# Changing a nanobody's loops against FtrA

The target is the transcriptional activator FtrA from Cytophagales, or possibly one domain of it: MVVKERLRRAGLQVVHVELGYAEIVQPARLDTARIRKALEAVGFEYIQGKDEITLEKIRTALLDYIHQLENGSNETLSIYLSQSLGINYTCLSRLFSKAKHISIQKYLVLQKIERVKELLEYGELTLSQIAARLGYSSVHYLSTQFKSVTGKSVSEYKALQKPNRKFLDQL

The starting binder is a 116-residue nanobody: EVQLVESGGGLVQAGGSLRLSCAASGSISDALIVGWYRQAPGKQRVVVASIGFVGTTDYSNSVKGRFTISRDNAKNTVYLQMNSLKPEDTAVYYCWLADFGNKRYWGQGTQVTVSS

In silico complex, binder last:
């Protein structure tokens, strides 16, 4: 197996190799950067400890939270995350900000706006219905966030997704 | 917590110019919106100009073409260049910021007085 040989050339003791991961004996002198390089060179991803697993769970839970809002949930973000992960929200927020260099709140807003774009493209909901489903307190607040984040008003965005050639052709 | 401090207000003749500055204690590059409101005597506080997260500017109709909002993220400062000032522009001007958590922060205000 070429993977085992490449890892050994990087100075790693290989215990087990499967598709997409390898189990190694970590030498006392090698740092995680060298281990990551060796694994990435053969198409493997290095997962370093509990914090990276927790960060991935936070990201997944944030996307799941948006889905739950669309299904009628009225839970707050902090309650949802703390219950889902069994960790205090303040701790989750600090870990996420430190590791990802973006707040959970900012990340959630950016993801909500991507979902707003998708819902606008489907064309089945009014902006008021979208705001309600995604937990916005008002249409005005959604519109403000949308324009700030995307650089375009909702009306401008809808025009780009469905050019209004009928109105341009009226003579 | 973000603190906002305005400067650059004062008395100016009609047709003149002023530049307002707003120093923020926190990073404005992470703000959802930063901008300026004004409150004329006996009137409600109204928006003048704003800059969104990706840099798009908005102006009220009464100031379009005369006022220019800008920001310097490295200095955490927002500016309002006010040209062709009119007596109707007389007001207390407030810097404001909205974060991504929808919390709003206001400065103390700076007086702008335009005499004829």
């Amino acid at each position: 197996m070429v993977v085992k040989e490449r890892l050994r050339r990087a100075g790693l003791q290989v215990v087990h190799v499967e598709l997409g991961y390898a189990e190694i004996v970590q030498p006392a002198r090698l740092d995680t950067a060298r281990i990551r390089k060796a694994l990435e060179a053969v198409g493997f991803e290095y997962i370093q400890g509990k914090d990276e697993i927790t960060l991935e769970k936070i990201r997944t839970a944030l996307l799941d939270y948006i889905h739950q809002l669309e299904n009628g949930s009225n839970e707050t973000l902090s309650i949802y995350l703390s219950q889902s992960l069994g960790i205090n929200y303040t701790c989750l927020s600090r870990l996420f900000s430190k590791a990802k260099h973006i707040s959970i709140q900012k990340y959630l807003v950016l993801q909500k706006i991507e979902r707003v774009k998708e819902l606008l493209e489907y064309g089945e909901l009014t902006l008021s219905q979208i705001a309600a489903r995604l937990g916005y307190s008002s249409v005005h607040y959604l519109s403000t966030q949308f324009k700030s984040v995307t650089g375009k008003s909702v009306s401008e965005y809808k025009a780009l997704q469905k050019p209004n050639r009928k109105f341009l052709d009226q003579l | 917590e973000v603190q906002l401090v305005e400067s650059g207000g004062g008395l100016v003749q009609a047709g003149g110019s002023l530049r307002l500055s707003c120093a923020a204690s926190g990073s404005i590059s992470d703000a959802l919106i930063v901008g300026w409101y004004r409150q004329a005597p006996g009137k409600q506080r109204v928006v003048v100009a704003s800059i969104g997260f990706v840099g798009t500017t908005d102006y009220s109709n009464s100031v379009k073409g005369r006022f220019t909002i800008s920001r310097d993220n490295a200095k955490n400062t927002v500016y309002l260049q006010m040209n062709s000032l009119k007596p109707e522009d007389t007001a207390v001007y407030y810097c404001w910021l909205a974060d991504f958590g929808n919390k709003r922060y206001w400065g103390q205000g700076t007086q702008v007085t335009v005499s004829s």

The site to keep in view is mostly helical. One stretch of the target supplies Gln105, Lys106, Val109 and Leu110, and another runs from His140 to Val149, flanked by the loop residues Tyr136 and Gly151. Numbering is sequential along each chain, with no antibody scheme.

Nothing here is measured in a lab: every structure and every effect is computed. We compare each mutant with the template, the best design so far. That begins as the starting nanobody, which the prediction cannot place reliably on the target.

## 1. Mutant D30L/F53T/F100Y

If D30L/F53T/F100Y is introduced, binding is predicted to weaken. CDR1 loses a charge, CDR2 loses an aromatic ring, and CDR3 gains a hydroxyl. Neither design has a dependable pose, so contacts cannot tell us why.

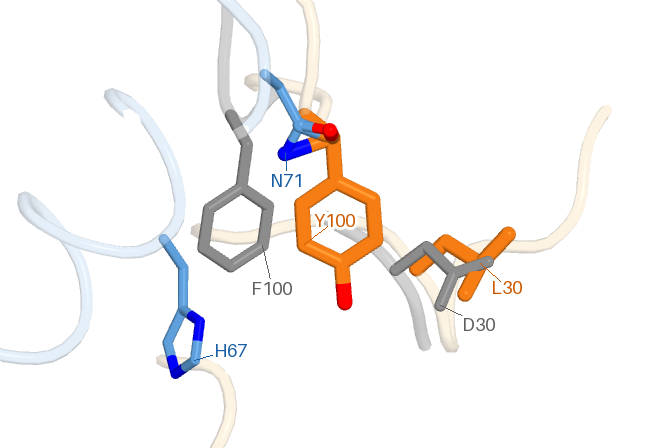
F100Y and D30L near target His67 and Asn71, with the old binder laid onto the new pose; old side chains are gray, new ones orange and target residues blue. Each close-up shows one of several predicted models, with close polar atoms joined by dashes; a bond that most other predictions lack is treated as absent in the text.

## 2. Mutant I33F/F100L/N102T

The binder with I33F/F100L/N102T is a weaker predicted hit than the template. A ring appears in CDR1, while CDR3 gives up a ring and an amide. The placement is still too uncertain to interpret.

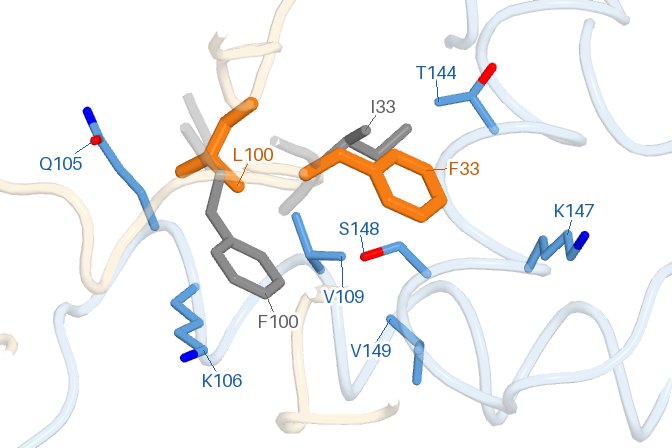
F100L and I33F, with target residues including Lys106, Val109 and Ser148.

## 3. Mutant G52R/F100Y/N102G

Bottom line on G52R/F100Y/N102G: poorer predicted binding. A long cation replaces a CDR2 glycine, and CDR3 gains a hydroxyl but loses a side chain. Again we have no trustworthy interface to inspect.

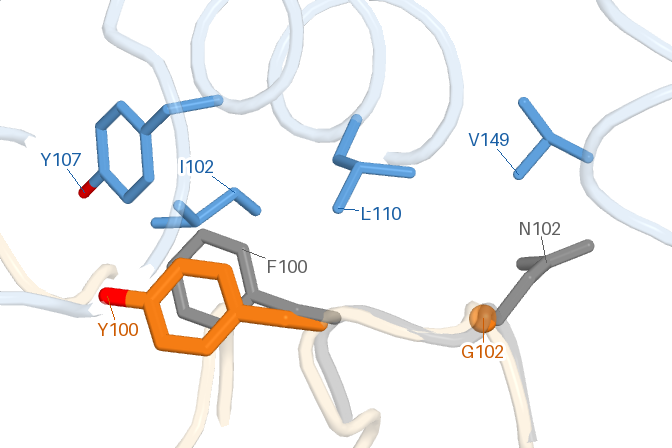
F100Y and N102G near target Ile102, Tyr107, Leu110 and Val149, with the old binder laid onto the new pose.

## 4. Mutant L32T/F53E/D58G

Against the template, L32T/F53E/D58G likely loses on predicted binding. Hydrophobic residues in CDR1 and CDR2 turn polar, and binder Asp58 loses its acid. No clear pose emerges.

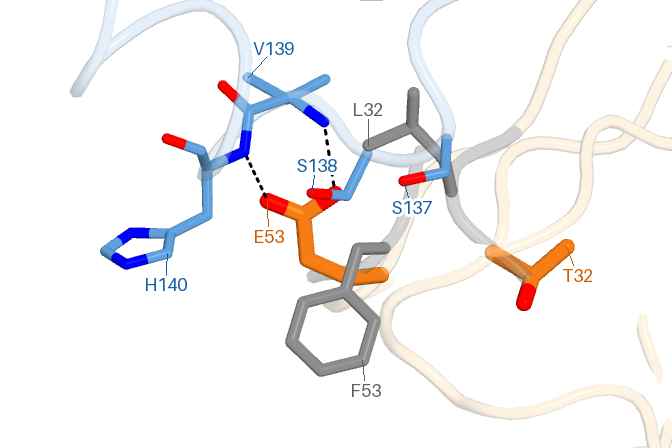
F53E and L32T near target Ser137 to His140, with the old binder laid onto the new pose.

## 5. Mutant L32G/N102R

If L32G/N102R is made, the binder is expected to bind worse. CDR1 trades a leucine for flexibility and CDR3 gains a positive charge, but the docking remains unresolved.

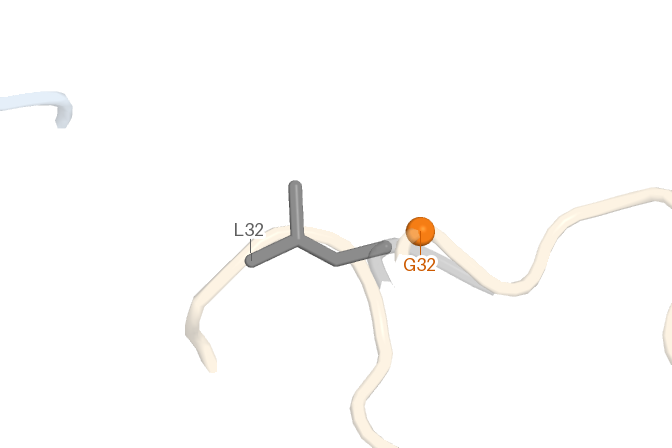
L32G, with the old binder laid onto the new pose and no target residue near enough to draw.

## 6. Mutant D30F/I33M/F53M

If D30F/I33M/F53M is introduced, modelled binding weakens. An acid becomes aromatic, and flexible methionines enter CDR1 and CDR2, still without a settled pose. Our template remains the starting nanobody.

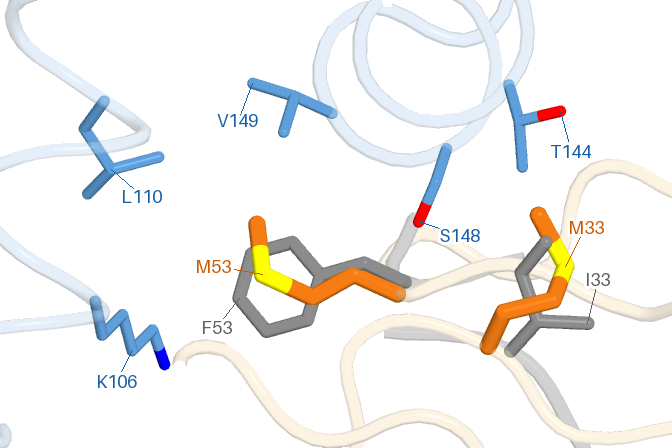
F53M and I33M, with target residues including Lys106, Leu110 and Val149.

## 7. Mutant D58S/A98M

The binder with D58S/A98M is a stronger predicted hit, and it becomes the template. Now we have a pose worth reading. The new Ser58 in CDR2 just grazes target Lys147, while Met98 in CDR3 makes no consistent contact.

So little direct contact hardly explains the gain. The changes may influence how the loops sit, and we cannot separate their contributions.

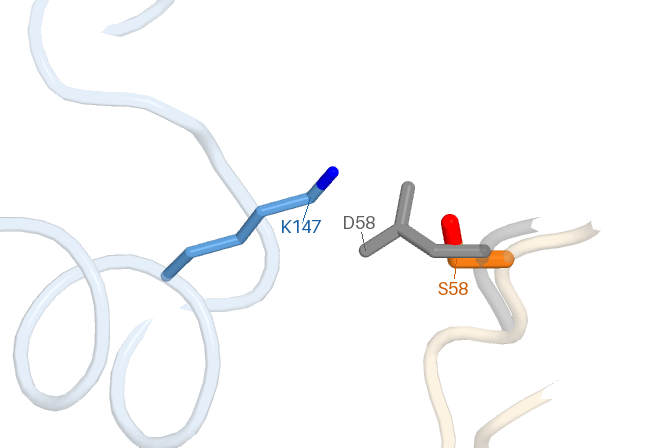
D58S beside target Lys147.

## 8. Mutant I33V/F53Y/R104E

Bottom line on I33V/F53Y/R104E: improved predicted binding, so we carry all three changes forward. In CDR1, Val33 brushes target Thr144 and Ser148 just as isoleucine did. In CDR2, Tyr53 keeps the phenylalanine's packing against target Lys106 and its backbone hydrogen bonds to Ser148, and now packs against that serine too. A ring suits this spot because it can lie along a lysine's hydrocarbon stem.

Position 104 in CDR3 reverses its charge, with no lasting contact before or after. Elsewhere, binder Ser58 gains a hydrogen bond to target Lys147. The gain plausibly reflects a snugger CDR2, though no single change is isolated.

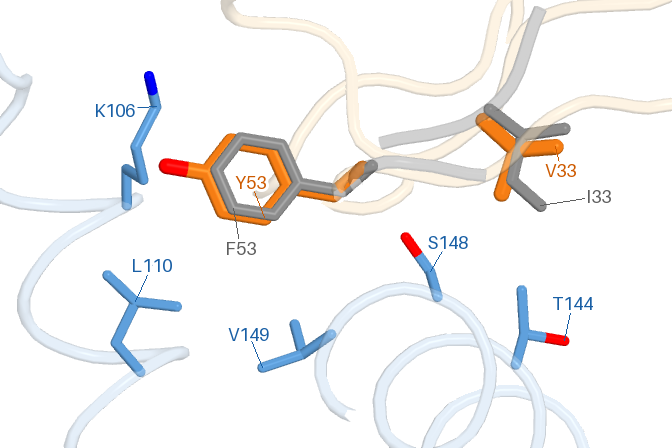
F53Y and I33V, with target residues including Lys106, Thr144 and Ser148.

## 9. Mutant G52A/V54N/G101S

Against the template, G52A/V54N/G101S likely wins on predicted binding, and it takes over as template. In CDR2, Ala52 puts a methyl against target Ser148, which glycine only skimmed. Asn54 gives up the valine's packing on target Val149 and its backbone hydrogen bond to Ser148, keeping only a light touch on both. In CDR3, Ser101 grazes target Gln105, as glycine did.

Now look beyond the changed residues. Binder Asp30 loses a salt bridge to target Lys106, and binder Leu32 and Tyr53 each lose a backbone hydrogen bond to Ser148. In exchange, binder Tyr53, Met98 and Glu104 pack against target Val149, Thr144 and Tyr141, respectively. The nanobody seems to settle differently, with broader packing outweighing the lost polar bonds.

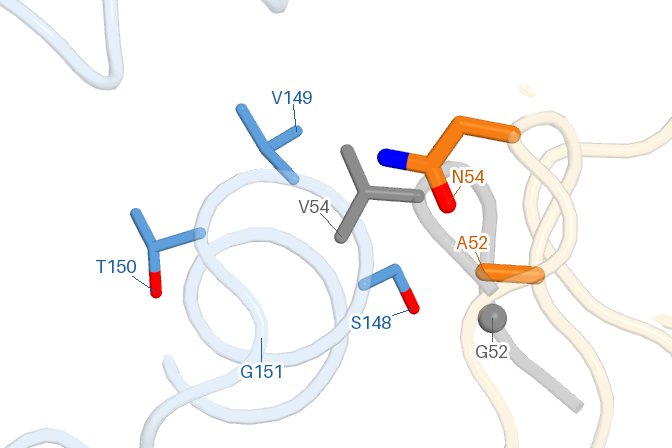
V54N and G52A beside target Ser148 to Gly151.

## 10. Mutant A31V/N54V/S58E

If A31V/N54V/S58E is made, the binder is expected to bind far worse. CDR1 position 31 has no regular contact either way. Val54 recovers its backbone bond to target Ser148 and its packing on Val149. Glu58 replaces the serine's hydrogen bond to target Lys147 with packing and a salt bridge.

Binder Asp30 and Leu32 also regain their earlier bonds, and Tyr53 hydrogen bonds to target Lys106. But Tyr53 comes off target Val149, and binder Glu104 comes off Tyr141. This partly undoes the previous trade, suggesting that the packing matters more than these polar links. We keep the template.

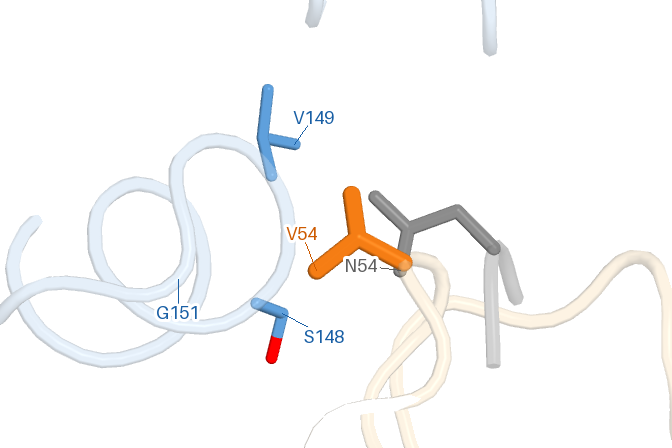
N54V beside target Ser148, Val149 and Gly151.

## 11. Mutant T56R/F100Y/N102D

If T56R/F100Y/N102D is introduced, predicted binding weakens sharply. In CDR2, Arg56 packs against target Gly151, which threonine hardly reached. In CDR3, Tyr100 covers target Gln105, Lys106 and Val109, as phenylalanine did. Asp102 keeps the asparagine's packing on target Tyr141 and hydrogen bond to Gln145, and adds hydrogen bonds with Ser137 and Tyr141.

These contacts do not explain the loss. One possibility is the cost of stripping water from the new charges and hydroxyl.

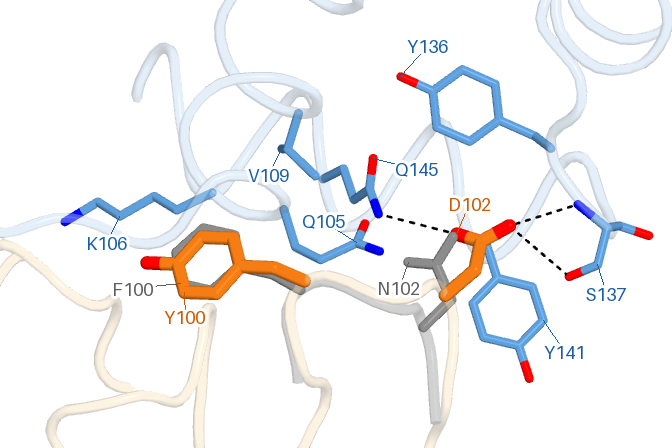
N102D and F100Y, with target residues including Lys106, Ser137, Tyr141 and Gln145.

## 12. Mutant V33T/Y53F/S58A

The binder with V33T/Y53F/S58A is a much weaker predicted hit. Each change adds or removes a hydroxyl. Thr33 keeps the valine's faint contact with target Thr144 and Ser148, and Phe53 still packs against target Lys106 and Val149. Ala58 rests on target Lys147 but cannot make the serine's hydrogen bond.

That missing bond is the visible suspect, although the other two changes may contribute.

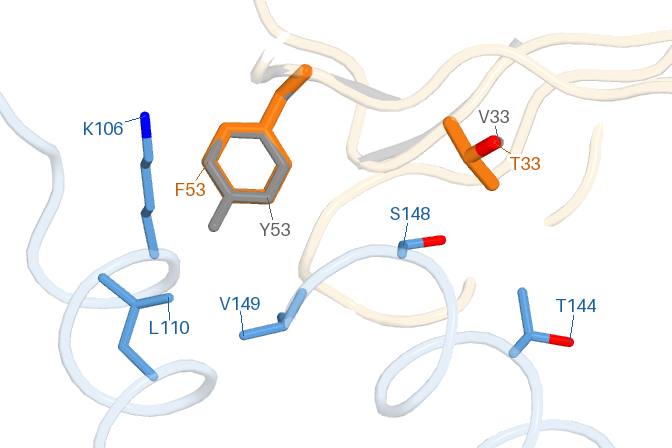
Y53F and V33T, with target residues including Lys106, Thr144 and Val149.

## 13. Mutant V33Y/A52K

Bottom line on V33Y/A52K: far poorer predicted binding, with no reliable pose left. In the template, binder Val33 lies near target Thr144 and Ser148, and Ala52 sits against Ser148. Both replacements are much larger, so crowding against this helix is a reasonable inference.

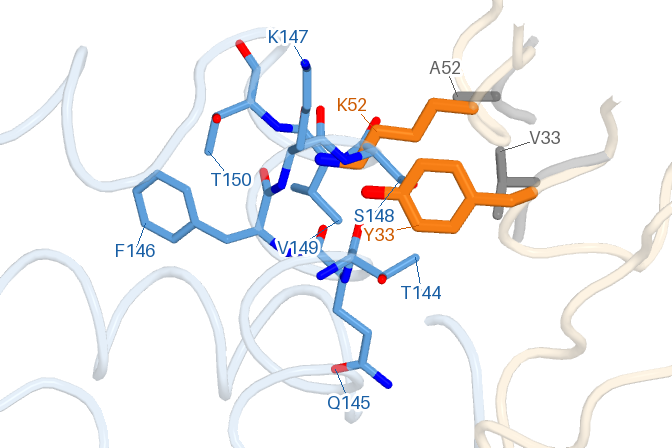
A52K and V33Y near target Thr144 to Thr150, with the mutant laid onto the template's pose.

## 14. Mutant N54L/M98T/F100T

Against the template, N54L/M98T/F100T likely loses heavily on predicted binding, and its placement becomes uncertain. Binder Asn54 was only lightly engaged with target Ser148 and Val149. Met98, however, lay across target His140, Tyr141 and Thr144, and Phe100 across Gln105, Lys106 and Val109. Short, polar threonines probably cannot cover either patch, though the leucine may also play a part.

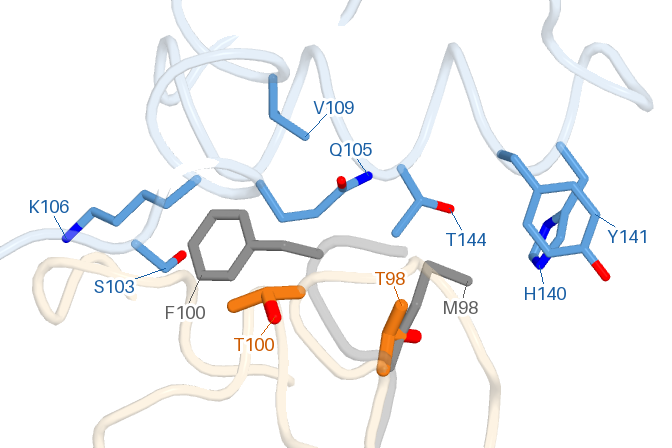
F100T and M98T near target residues including Val109 and Tyr141, with the mutant laid onto the template's pose.

## 15. Mutant Y53K/S101A

If Y53K/S101A is made, the binder is expected to bind much worse, and no dependable pose survives. Binder Ser101 had only a glancing contact with target Gln105, whereas Tyr53 spanned target Lys106 and Val149. Losing that ring and placing a positive charge near Lys106 seems the likelier cause.

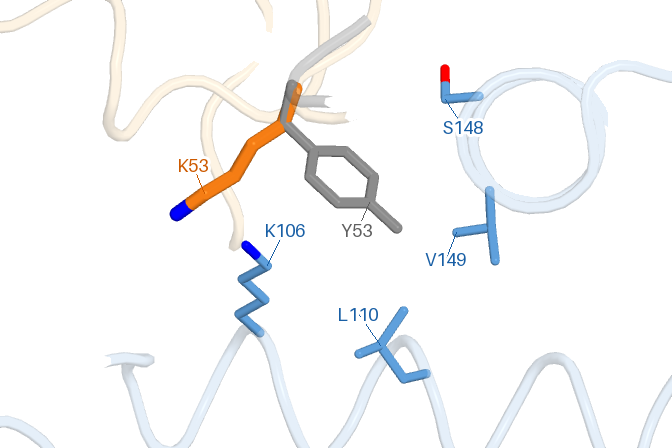
Y53K near target Lys106, Leu110, Ser148 and Val149, with the mutant laid onto the template's pose.

## 16. Mutant L32V/F100L/S101G

If L32V/F100L/S101G is introduced, modelled binding falls steeply and the pose is again unresolved. Valine shortens binder Leu32, which packed against target Gln145 and Ser148. Leucine removes the Phe100 ring from target Gln105, Lys106 and Val109. Earlier templates dock with Gly101, so reduced packing is the more plausible explanation.

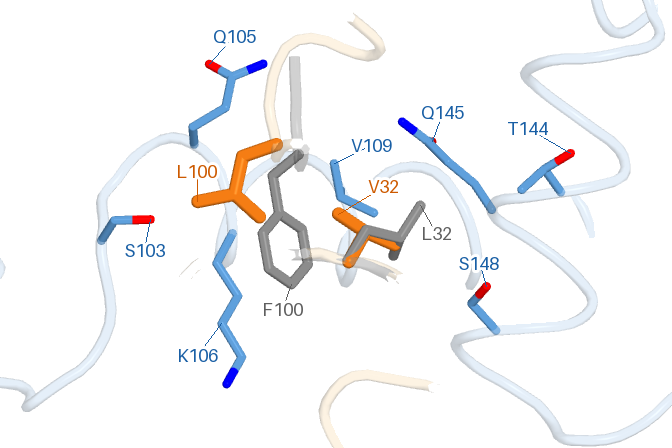
F100L and L32V near target residues including Val109 and Gln145, with the mutant laid onto the template's pose.

## The resulting design

The best design overall is mutant 9, which carries I33V/G52A/F53Y/V54N/D58S/A98M/G101S/R104E. It has a confidently modelled interface and is predicted to bind far better than the start.

Its sequence is: EVQLVESGGGLVQAGGSLRLSCAASGSISDALVVGWYRQAPGKQRVVVASIAYNGTTSYSNSVKGRFTISRDNAKNTVYLQMNSLKPEDTAVYYCWLMDFSNKEYWGQGTQVTVSS

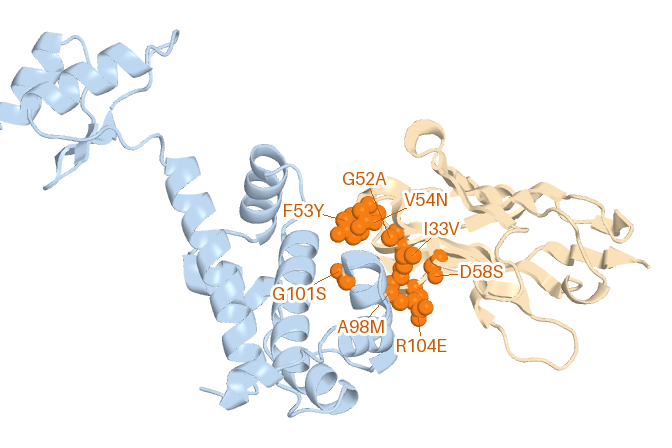
The whole final complex, with the target pale blue, the binder pale orange and side chains that differ from the start as orange spheres.

## What this target wants

The predictions favor broad packing across both helical stretches. In CDR3, that means a phenylalanine at 100 over target Gln105, Lys106 and Val109, a long hydrophobic Met98 over His140, Tyr141 and Thr144, and the unchanged Trp96 against Thr144. Binder Asn102 and Glu104 both pack against target Tyr141, hydrogen bonding to Gln145 and His140, respectively.

In CDR1 and CDR2, they favor Leu32 against target Gln145 and Ser148, a small Ala52 against Ser148, and an aromatic Tyr53 between Lys106 and Val149. A lightly engaged Asn54 accompanies this fit, and Ser58 offers a small hydroxyl to target Lys147.

Since the changes always come in groups, each single-position preference is an inference. With that caution, the predictions argue against bulk at binder positions 33 and 52, a positive charge at 53, shorter side chains at 32, 98 and 100, and extra salt bridges gained at the expense of packing.